# A nanobody against ferrous iron transport protein A

The target is ferrous iron transport protein A from Phyllobacteriaceae, and the sequence used may represent a single domain of it. The binder is a nanobody (VHH) of 124 residues. All structures and binding outcomes here come from computation, and none has been checked by experiment.

Target sequence: MAIVTPMEIALTATAQRHASRIGILEQVLAIRLPETCQAGDAVSLEIDGAVHEFSISRRAWRIRRADALLEITLDFPARPVR

Starting nanobody: QVQLQESGGGLVQAGGSLKLSCTASGLTGRIVGMGWFRQIARKKREFVASIDTYDGSTNYLDSVKGRFIISRDDAKNTLYLQMNSLKPEDTAVYYCAADLLLDEGGYPYVRRYWGQGTQVTVSS

This is the structural model for those sequences.
Amino acid sequence: MAIVTPMEIALTATAQRHASRIGILEQVLAIRLPETCQAGDAVSLEIDGAVHEFSISRRAWRIRRADALLEITLDFPARPVR
Amino acid sequence: QVQLQESGGGLVQAGGSLKLSCTASGLTGRIVGMGWFRQIARKKREFVASIDTYDGSTNYLDSVKGRFIISRDDAKNTLYLQMNSLKPEDTAVYYCAADLLLDEGGYPYVRRYWGQGTQVTVSS
Repeated sequence: MAIVTPMEIALTATAQRHASRIGILEQVLAIRLPETCQAGDAVSLEIDGAVHEFSISRRAWRIRRADALLEITLDFPARPVR
Repeated sequence: QVQLQESGGGLVQAGGSLKLSCTASGLTGRIVGMGWFRQIARKKREFVASIDTYDGSTNYLDSVKGRFIISRDDAKNTLYLQMNSLKPEDTAVYYCAADLLLDEGGYPYVRRYWGQGTQVTVSS
């Protein structure tokens, strides 16, 4: 049985403004990634035939009373991986 | 410590109106967006309306356009949803959301916060 880590998506200011302006903010915030994702990873969403690429800019653990939550911050535009 | 408190829900007959309010307190950053969502029993939460807090631009779920009006009182950090011409299919728990620009350790980012919800029930 796999343990599912609670996860929330946050956005850089530029990512939030972009996703909101083009109407994909709610879909971006619904992303769930493997706990093993790393800062620098590219994250691609396909919505209505268009690809939207973000990069992970930060992983942060928030300690709560009952558990620990992994917060993943996405940035836009995605930076190329070499 | 950030809190969003919804109010104004209740029972109303079809064709009626309600006005929801959401007051933000304990803010640790600047609000950059606010919106309303709803959850019908056994369904995923769906977007209803949003307002950009800088330029005031709004977006609406197609099925509520022309019936619902989102607005905001900047001085009170209060978001409103005027719901007119209500239908039984509008019955749901309505949630307020606020997107806050935060700065932790010199790293600015936007985090979404949610209220606890207010029930709206529209009888036929």

Residues are numbered sequentially along each chain, without an antibody numbering scheme.

The starting design sits across a surface of helices and strands, held mostly through CDR3. On the strand side, binder E104 forms a salt bridge with target R58, while binder Y107 hydrogen-bonds to target S57 and lies against R58 and T73. Binder R111 pairs with target E71 and also rests against the like-charged R62. The backbone of binder V110 hydrogen-bonds to that of target L11, and the valine also meets Q16 on the helical side. There, binder R112 forms a salt bridge with target E26 and leans on L29, and the nanobody's framework residues F37 and F47 also contact E26.

Each design below makes one or two changes to the reference, meaning the best nanobody up to that point, and is compared with it. The starting design is the first reference.

Design 1. With P108G in CDR3, predicted binding is essentially unchanged. The proline only grazes target T12, and the glycine does the same. Proline restricts a backbone and glycine frees it, so the indifference to this swap suggests that the loop does not depend on the ring for its shape. The change is not kept.

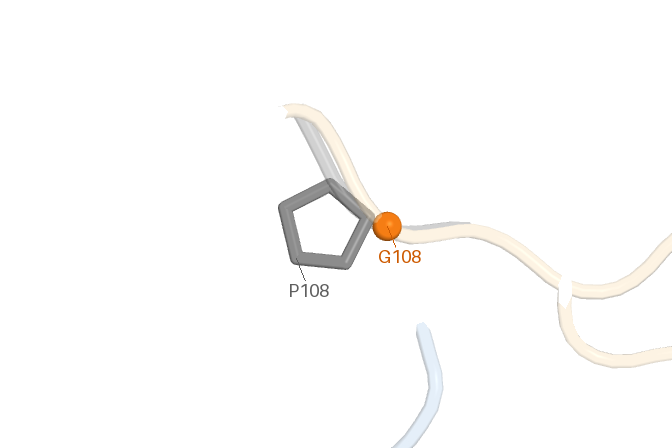
The P108G change, with the old side chain in gray and the new one in orange; target residues, blue in these close-ups, are too distant to be drawn here. Each close-up shows one of several predicted models, with close polar atoms joined by dashes; the text counts only contacts that most of the models share.

Design 2. L101I/R112Q makes predicted binding much weaker, and the nanobody can no longer be placed reliably on the target. Both positions are in CDR3. Binder L101 has only a glancing contact with target A13, whereas binder R112 supplies the salt bridge to E26 and the contact with L29. Glutamine is shorter than arginine and uncharged, which makes R112Q the likelier cause, although the paired changes cannot be separated.

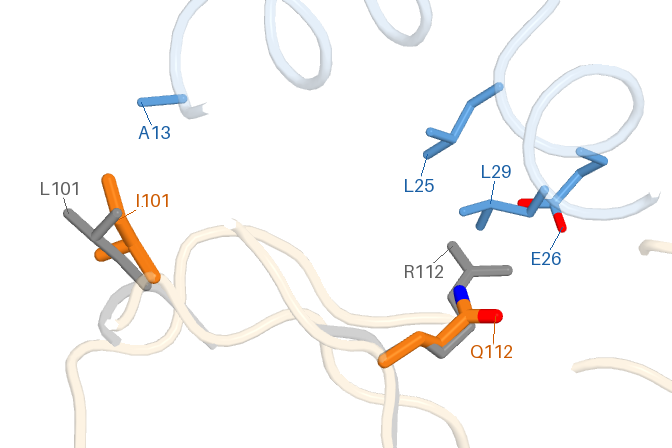
R112Q and L101I laid onto the reference pose, with target A13, L25, E26 and L29.

Design 3. The CDR3 pair L101T/R111L is computed to be strongly unfavorable, leaving no dependable model of the complex. Leucine at binder position 111 removes the positive charge near target R62, which might seem a relief, but it also gives up the salt bridge to E71. That loss is a plausible explanation. The smaller, more polar threonine at 101, next to target A13, may contribute as well.

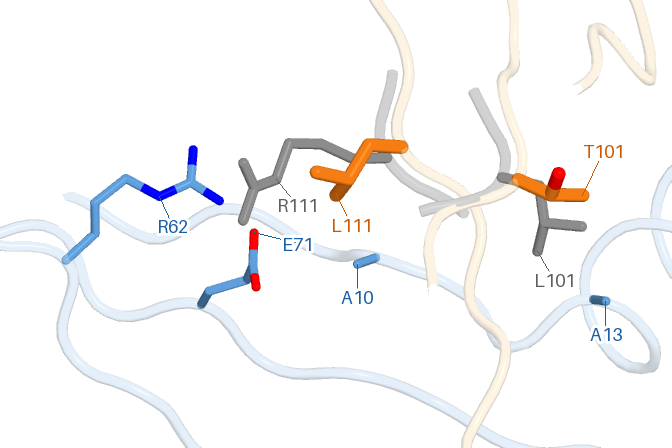
R111L and L101T, shown with target A10, A13, R62 and E71.

Design 4. V110W sharply reduces predicted binding, and the position of the nanobody becomes uncertain. In the reference, this CDR3 valine lies against target Q16 while its backbone hydrogen-bonds to target L11. Such a bond requires the two main chains to approach closely. Tryptophan has the same backbone groups, but its large indole ring probably cannot fit without pushing the chains apart.

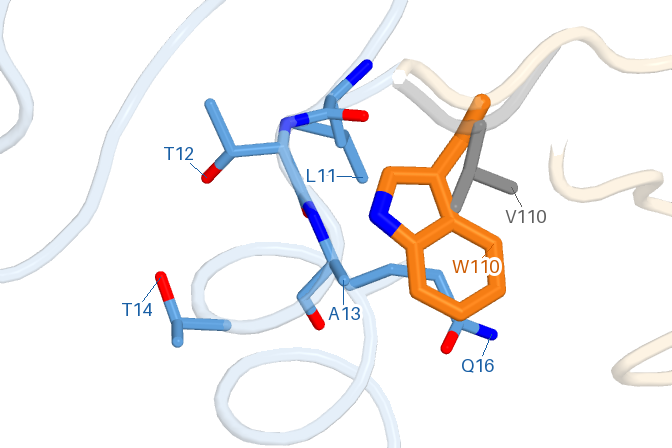
V110W laid onto the reference pose, with target L11, T12, A13, T14 and Q16.

Design 5. For V32S/Y107W, predicted binding is far weaker, with no well-defined binding mode. Binder V32, in CDR1, only brushes target Q16. Binder Y107 is much more involved, bonding to target S57 and lying against R58 and T73. Tryptophan keeps an aromatic surface but is wider and differently shaped, so it may fit this spot poorly. An effect of the serine cannot be excluded.

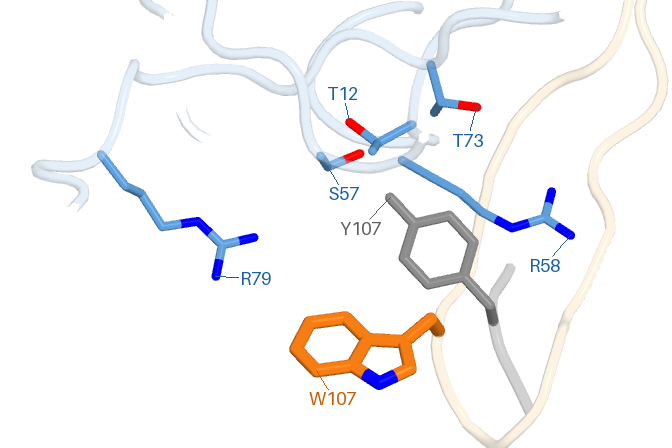
The Y107W change, shown with target T12, S57, R58, T73 and R79.

Design 6. Y107R on its own is computed to be highly unfavorable, and no trustworthy placement emerges. The tyrosine ring that lies against target R58 and T73 is replaced by a flexible, positively charged side chain. Arginine can donate hydrogen bonds, but here it would sit beside another arginine, target R58. Repulsion and the loss of the ring's packing are both reasonable explanations.

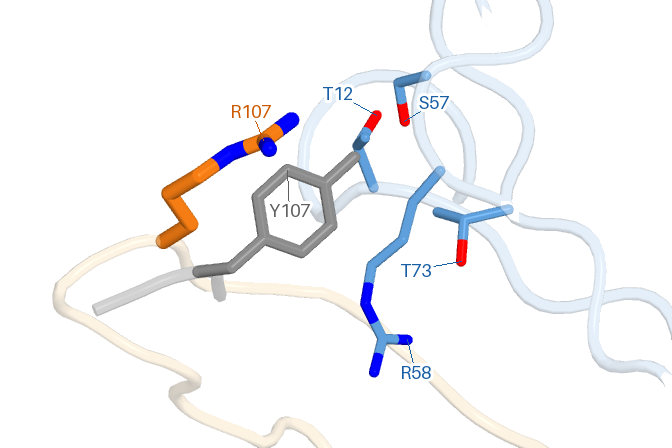
The Y107R change, shown with target T12, S57, R58 and T73.

Design 7. Predicted binding is greatly reduced by R111S, and the complex is no longer modelled with confidence. Serine can neither pair with target E71 nor reach along R62 as the binder's arginine does. This single change shows that the position matters without any change at 101. Together with design 3, it suggests that the salt bridge and packing outweigh any cost of having a like charge nearby.

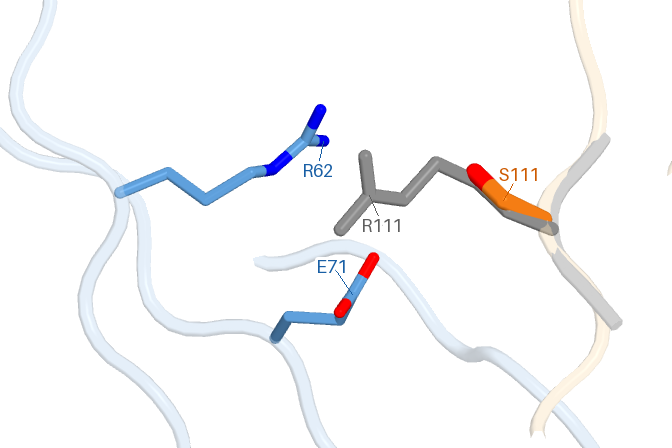
R111S laid onto the reference pose, with target R62 and E71.

Design 8. With P108E, predicted binding is stronger. The proline skims target T12, and the glutamate skims both T12 and A13, without forming a steady salt bridge or hydrogen bond. These faint contacts do not explain the gain. Since glycine made no difference here, the benefit presumably comes from some property of glutamate rather than from removing proline. This design becomes the reference, and E108 is carried forward.

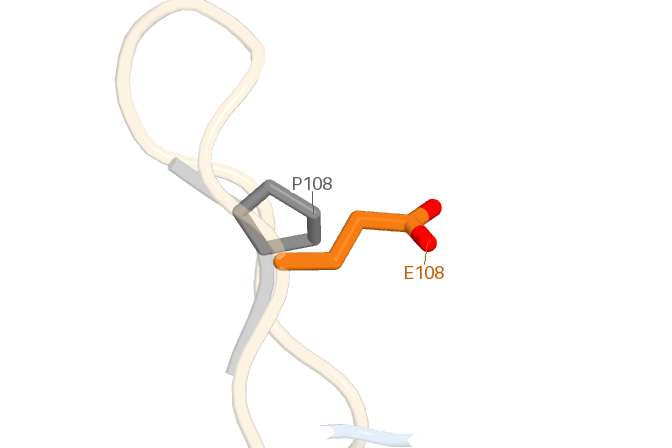
The P108E change, with no target residue near enough to be drawn.

Design 9. G33Y leaves predicted binding about the same. The CDR1 glycine has no consistent contact with the target, while the tyrosine reaches the helical surface and rests against target S20 and L25. There is evidently room for a ring in the model, but the added contact does not by itself bring an advantage. The reference stays as it is.

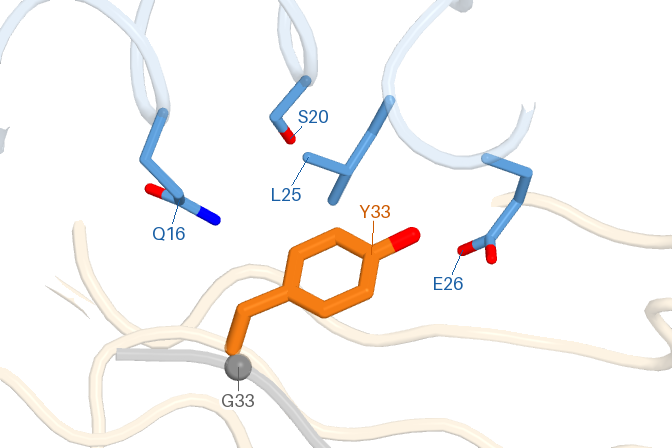
The G33Y change, shown with target Q16, S20, L25 and E26.

Design 10. Y109E/R112H, both in CDR3, gives much weaker predicted binding and no reliable docked arrangement. Binder Y109 lightly contacts a broad patch of the target, from A10 through A13 to R58, E71 and T73. Glutamate removes that ring and brings a negative charge near target E71. Histidine at binder position 112 is short and mostly neutral, a poor substitute in the salt bridge with target E26. Either change could account for the result.

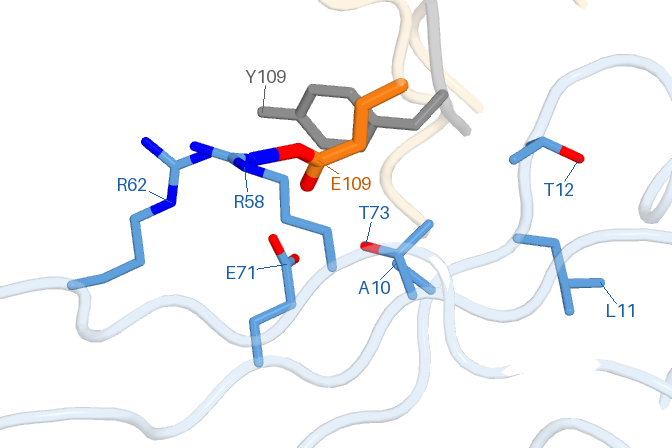
The Y109E change, shown with target A10, L11, T12, R58, R62, E71 and T73.

Design 11. The single change R112D is computed to be very unfavorable, and the nanobody again lacks a settled position. Aspartate reverses the charge facing target E26, so an attraction would become a repulsion. It is also probably too short to preserve the contact with target L29. This supports the suspicion that losing binder R112 contributed to the outcomes of designs 2 and 10.

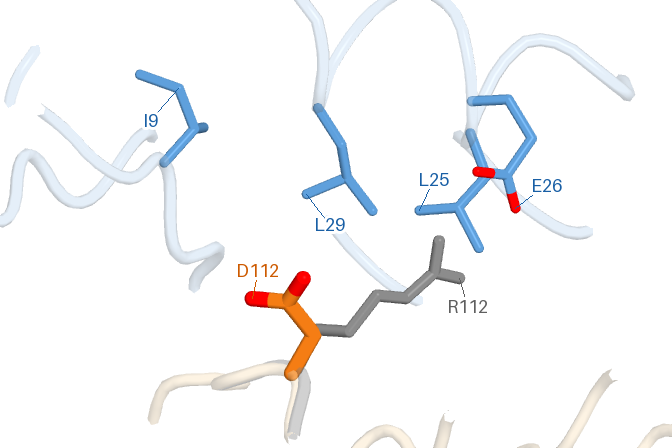
R112D laid onto the reference pose, with target I9, L25, E26 and L29.

Design 12. G33Y/Y107F improves predicted binding. Binder Y33 settles against target S20 and L25, as in design 9. Binder F107 gives up the hydrogen bond to target S57 but lies against S57, R58 and T73. Elsewhere, binder D52 in CDR2 gains a hydrogen bond to target S20, and binder Y109 makes firmer contact with target A10. Because G33Y alone was neutral, the gain appears to need Y107F, though the two may act together. Read alongside the tryptophan and arginine designs, this suggests that position 107 is suited to a six-membered ring and can spare the hydroxyl. Both changes enter the new reference.

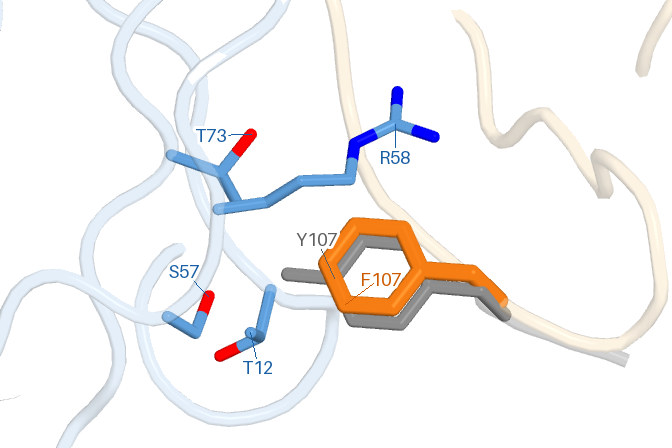
The Y107F change, shown with target T12, S57, R58 and T73.

Design 13. Predicted binding is much weaker with Y33V/Y54F. Valine at binder position 33 no longer reaches target S20 and L25 and only grazes Q16. In CDR2, binder Y54 rests against target R17, but phenylalanine does not hold that contact, hinting at a role for this hydroxyl. Binder Y109 also loses its packing against target A10. The two changes each remove contact with the helical surface, and their shares of the loss are unknown.

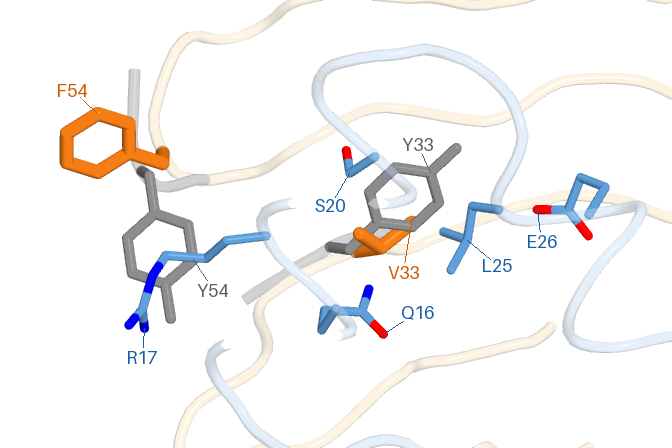
Y33V and Y54F, shown with target Q16, R17, S20, L25 and E26.

Design 14. D99N, in CDR3, is computed to be favorable. The aspartate makes only marginal contact with target Q16 and L25, whereas the asparagine hydrogen-bonds to Q16. Binder V32 now rests against Q16 too. Asparagine is nearly the same size as aspartate, but it is neutral and can donate a hydrogen bond as well as accept one. That probably suits a site between a glutamine and a leucine better than a charge does. N99 is kept, and this design becomes the reference.

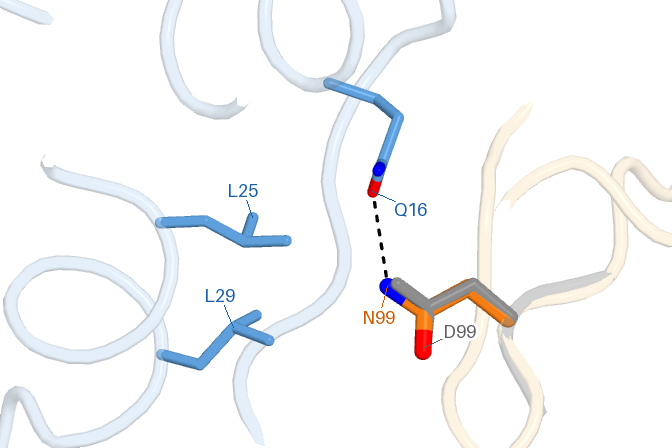
The D99N change, shown with target Q16, L25 and L29.

Design 15. R112K reduces predicted binding by a large margin. The lysine still forms a salt bridge with target E26, but the contact with target L29 is gone. Positive charge alone is therefore not enough in the model. Arginine's longer reach and flat guanidinium group probably let it pair with the glutamate and cover the leucine at once.

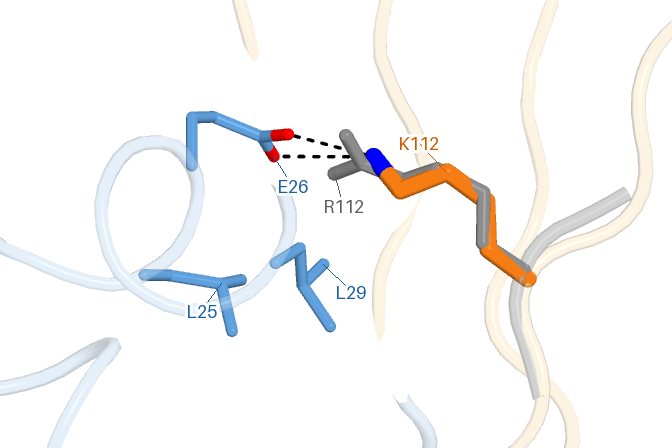
The R112K change, shown with target L25, E26 and L29.

Design 16. With R112L, predicted binding is far weaker, and no credible pose is found. Leucine could in principle offer a nonpolar partner to target L29, but it is shorter than arginine and has no charge for target E26. Lysine offers the charge and leucine the nonpolar surface, and neither suffices. The site appears to need both the salt bridge and the packing that arginine provides.

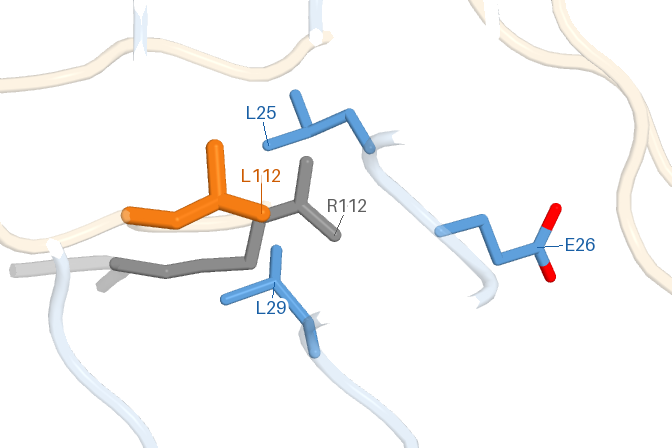
The R112L change, shown with target L25, E26 and L29.

Design 17. N99W is computed to be strongly unfavorable. The tryptophan trades the hydrogen bond to target Q16 for contact with L25 and L29, and the surrounding interface rearranges. Binder Y33, Y109 and V110 gain contacts with target Q16, R58 and A13, respectively. Meanwhile binder V32 leaves Q16, binder F47 leaves E26, and binder D52 loses its hydrogen bond to S20. The bulky ring seems to shift the nanobody, and its new hydrophobic contacts do not make up for what is displaced.

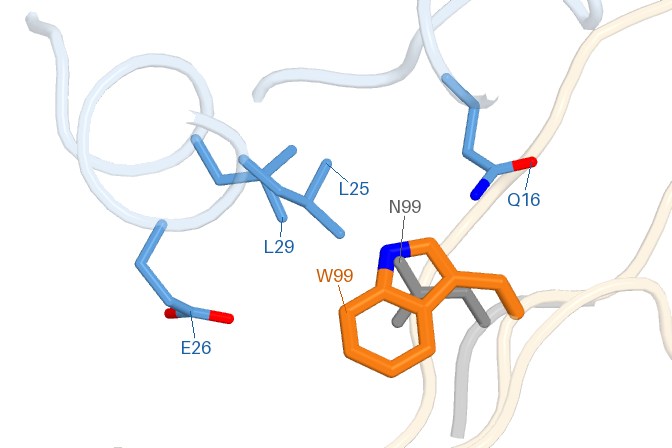
The N99W change, shown with target Q16, L25, E26 and L29.

The best nanobody overall is design 14, which carries G33Y/D99N/Y107F/P108E relative to the start. Its predicted binding is much stronger than that of the starting design, and its interface is modelled with confidence.

Final nanobody: QVQLQESGGGLVQAGGSLKLSCTASGLTGRIVYMGWFRQIARKKREFVASIDTYDGSTNYLDSVKGRFIISRDDAKNTLYLQMNSLKPEDTAVYYCAANLLLDEGGFEYVRRYWGQGTQVTVSS

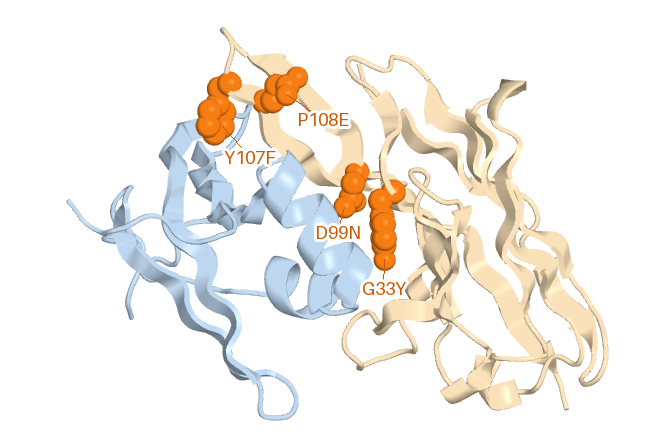
The whole final complex, with the target in pale blue, the binder in pale orange and the side chains that differ from the start as orange spheres.

On this target, the predictions favor an interface carried by CDR3, with arginine at binder position 111 for target E71 and R62, and arginine at 112 for target E26 and L29. They favor a compact residue such as valine at 110, where the backbone bonds to target L11, and a small neutral amide at 99 to bond with Q16. Phenylalanine at 107, against target R58 and T73, is favored in combination with tyrosine at 33, against S20 and L25. Glutamate at 108 is also preferred, for reasons the contacts do not reveal.

The modelled interface is completed by binder E104 at target R58, Y109 at A10, V32 at Q16, D52 at S20, Y54 at R17, and F37 and F47 at E26, although none of these was varied alone. The predictions argue against replacing either CDR3 arginine, even with lysine at 112, and against a positive charge at 107. They also disfavor tryptophan at 99 and 110, and probably at 107, where fit appears to matter more than added bulk.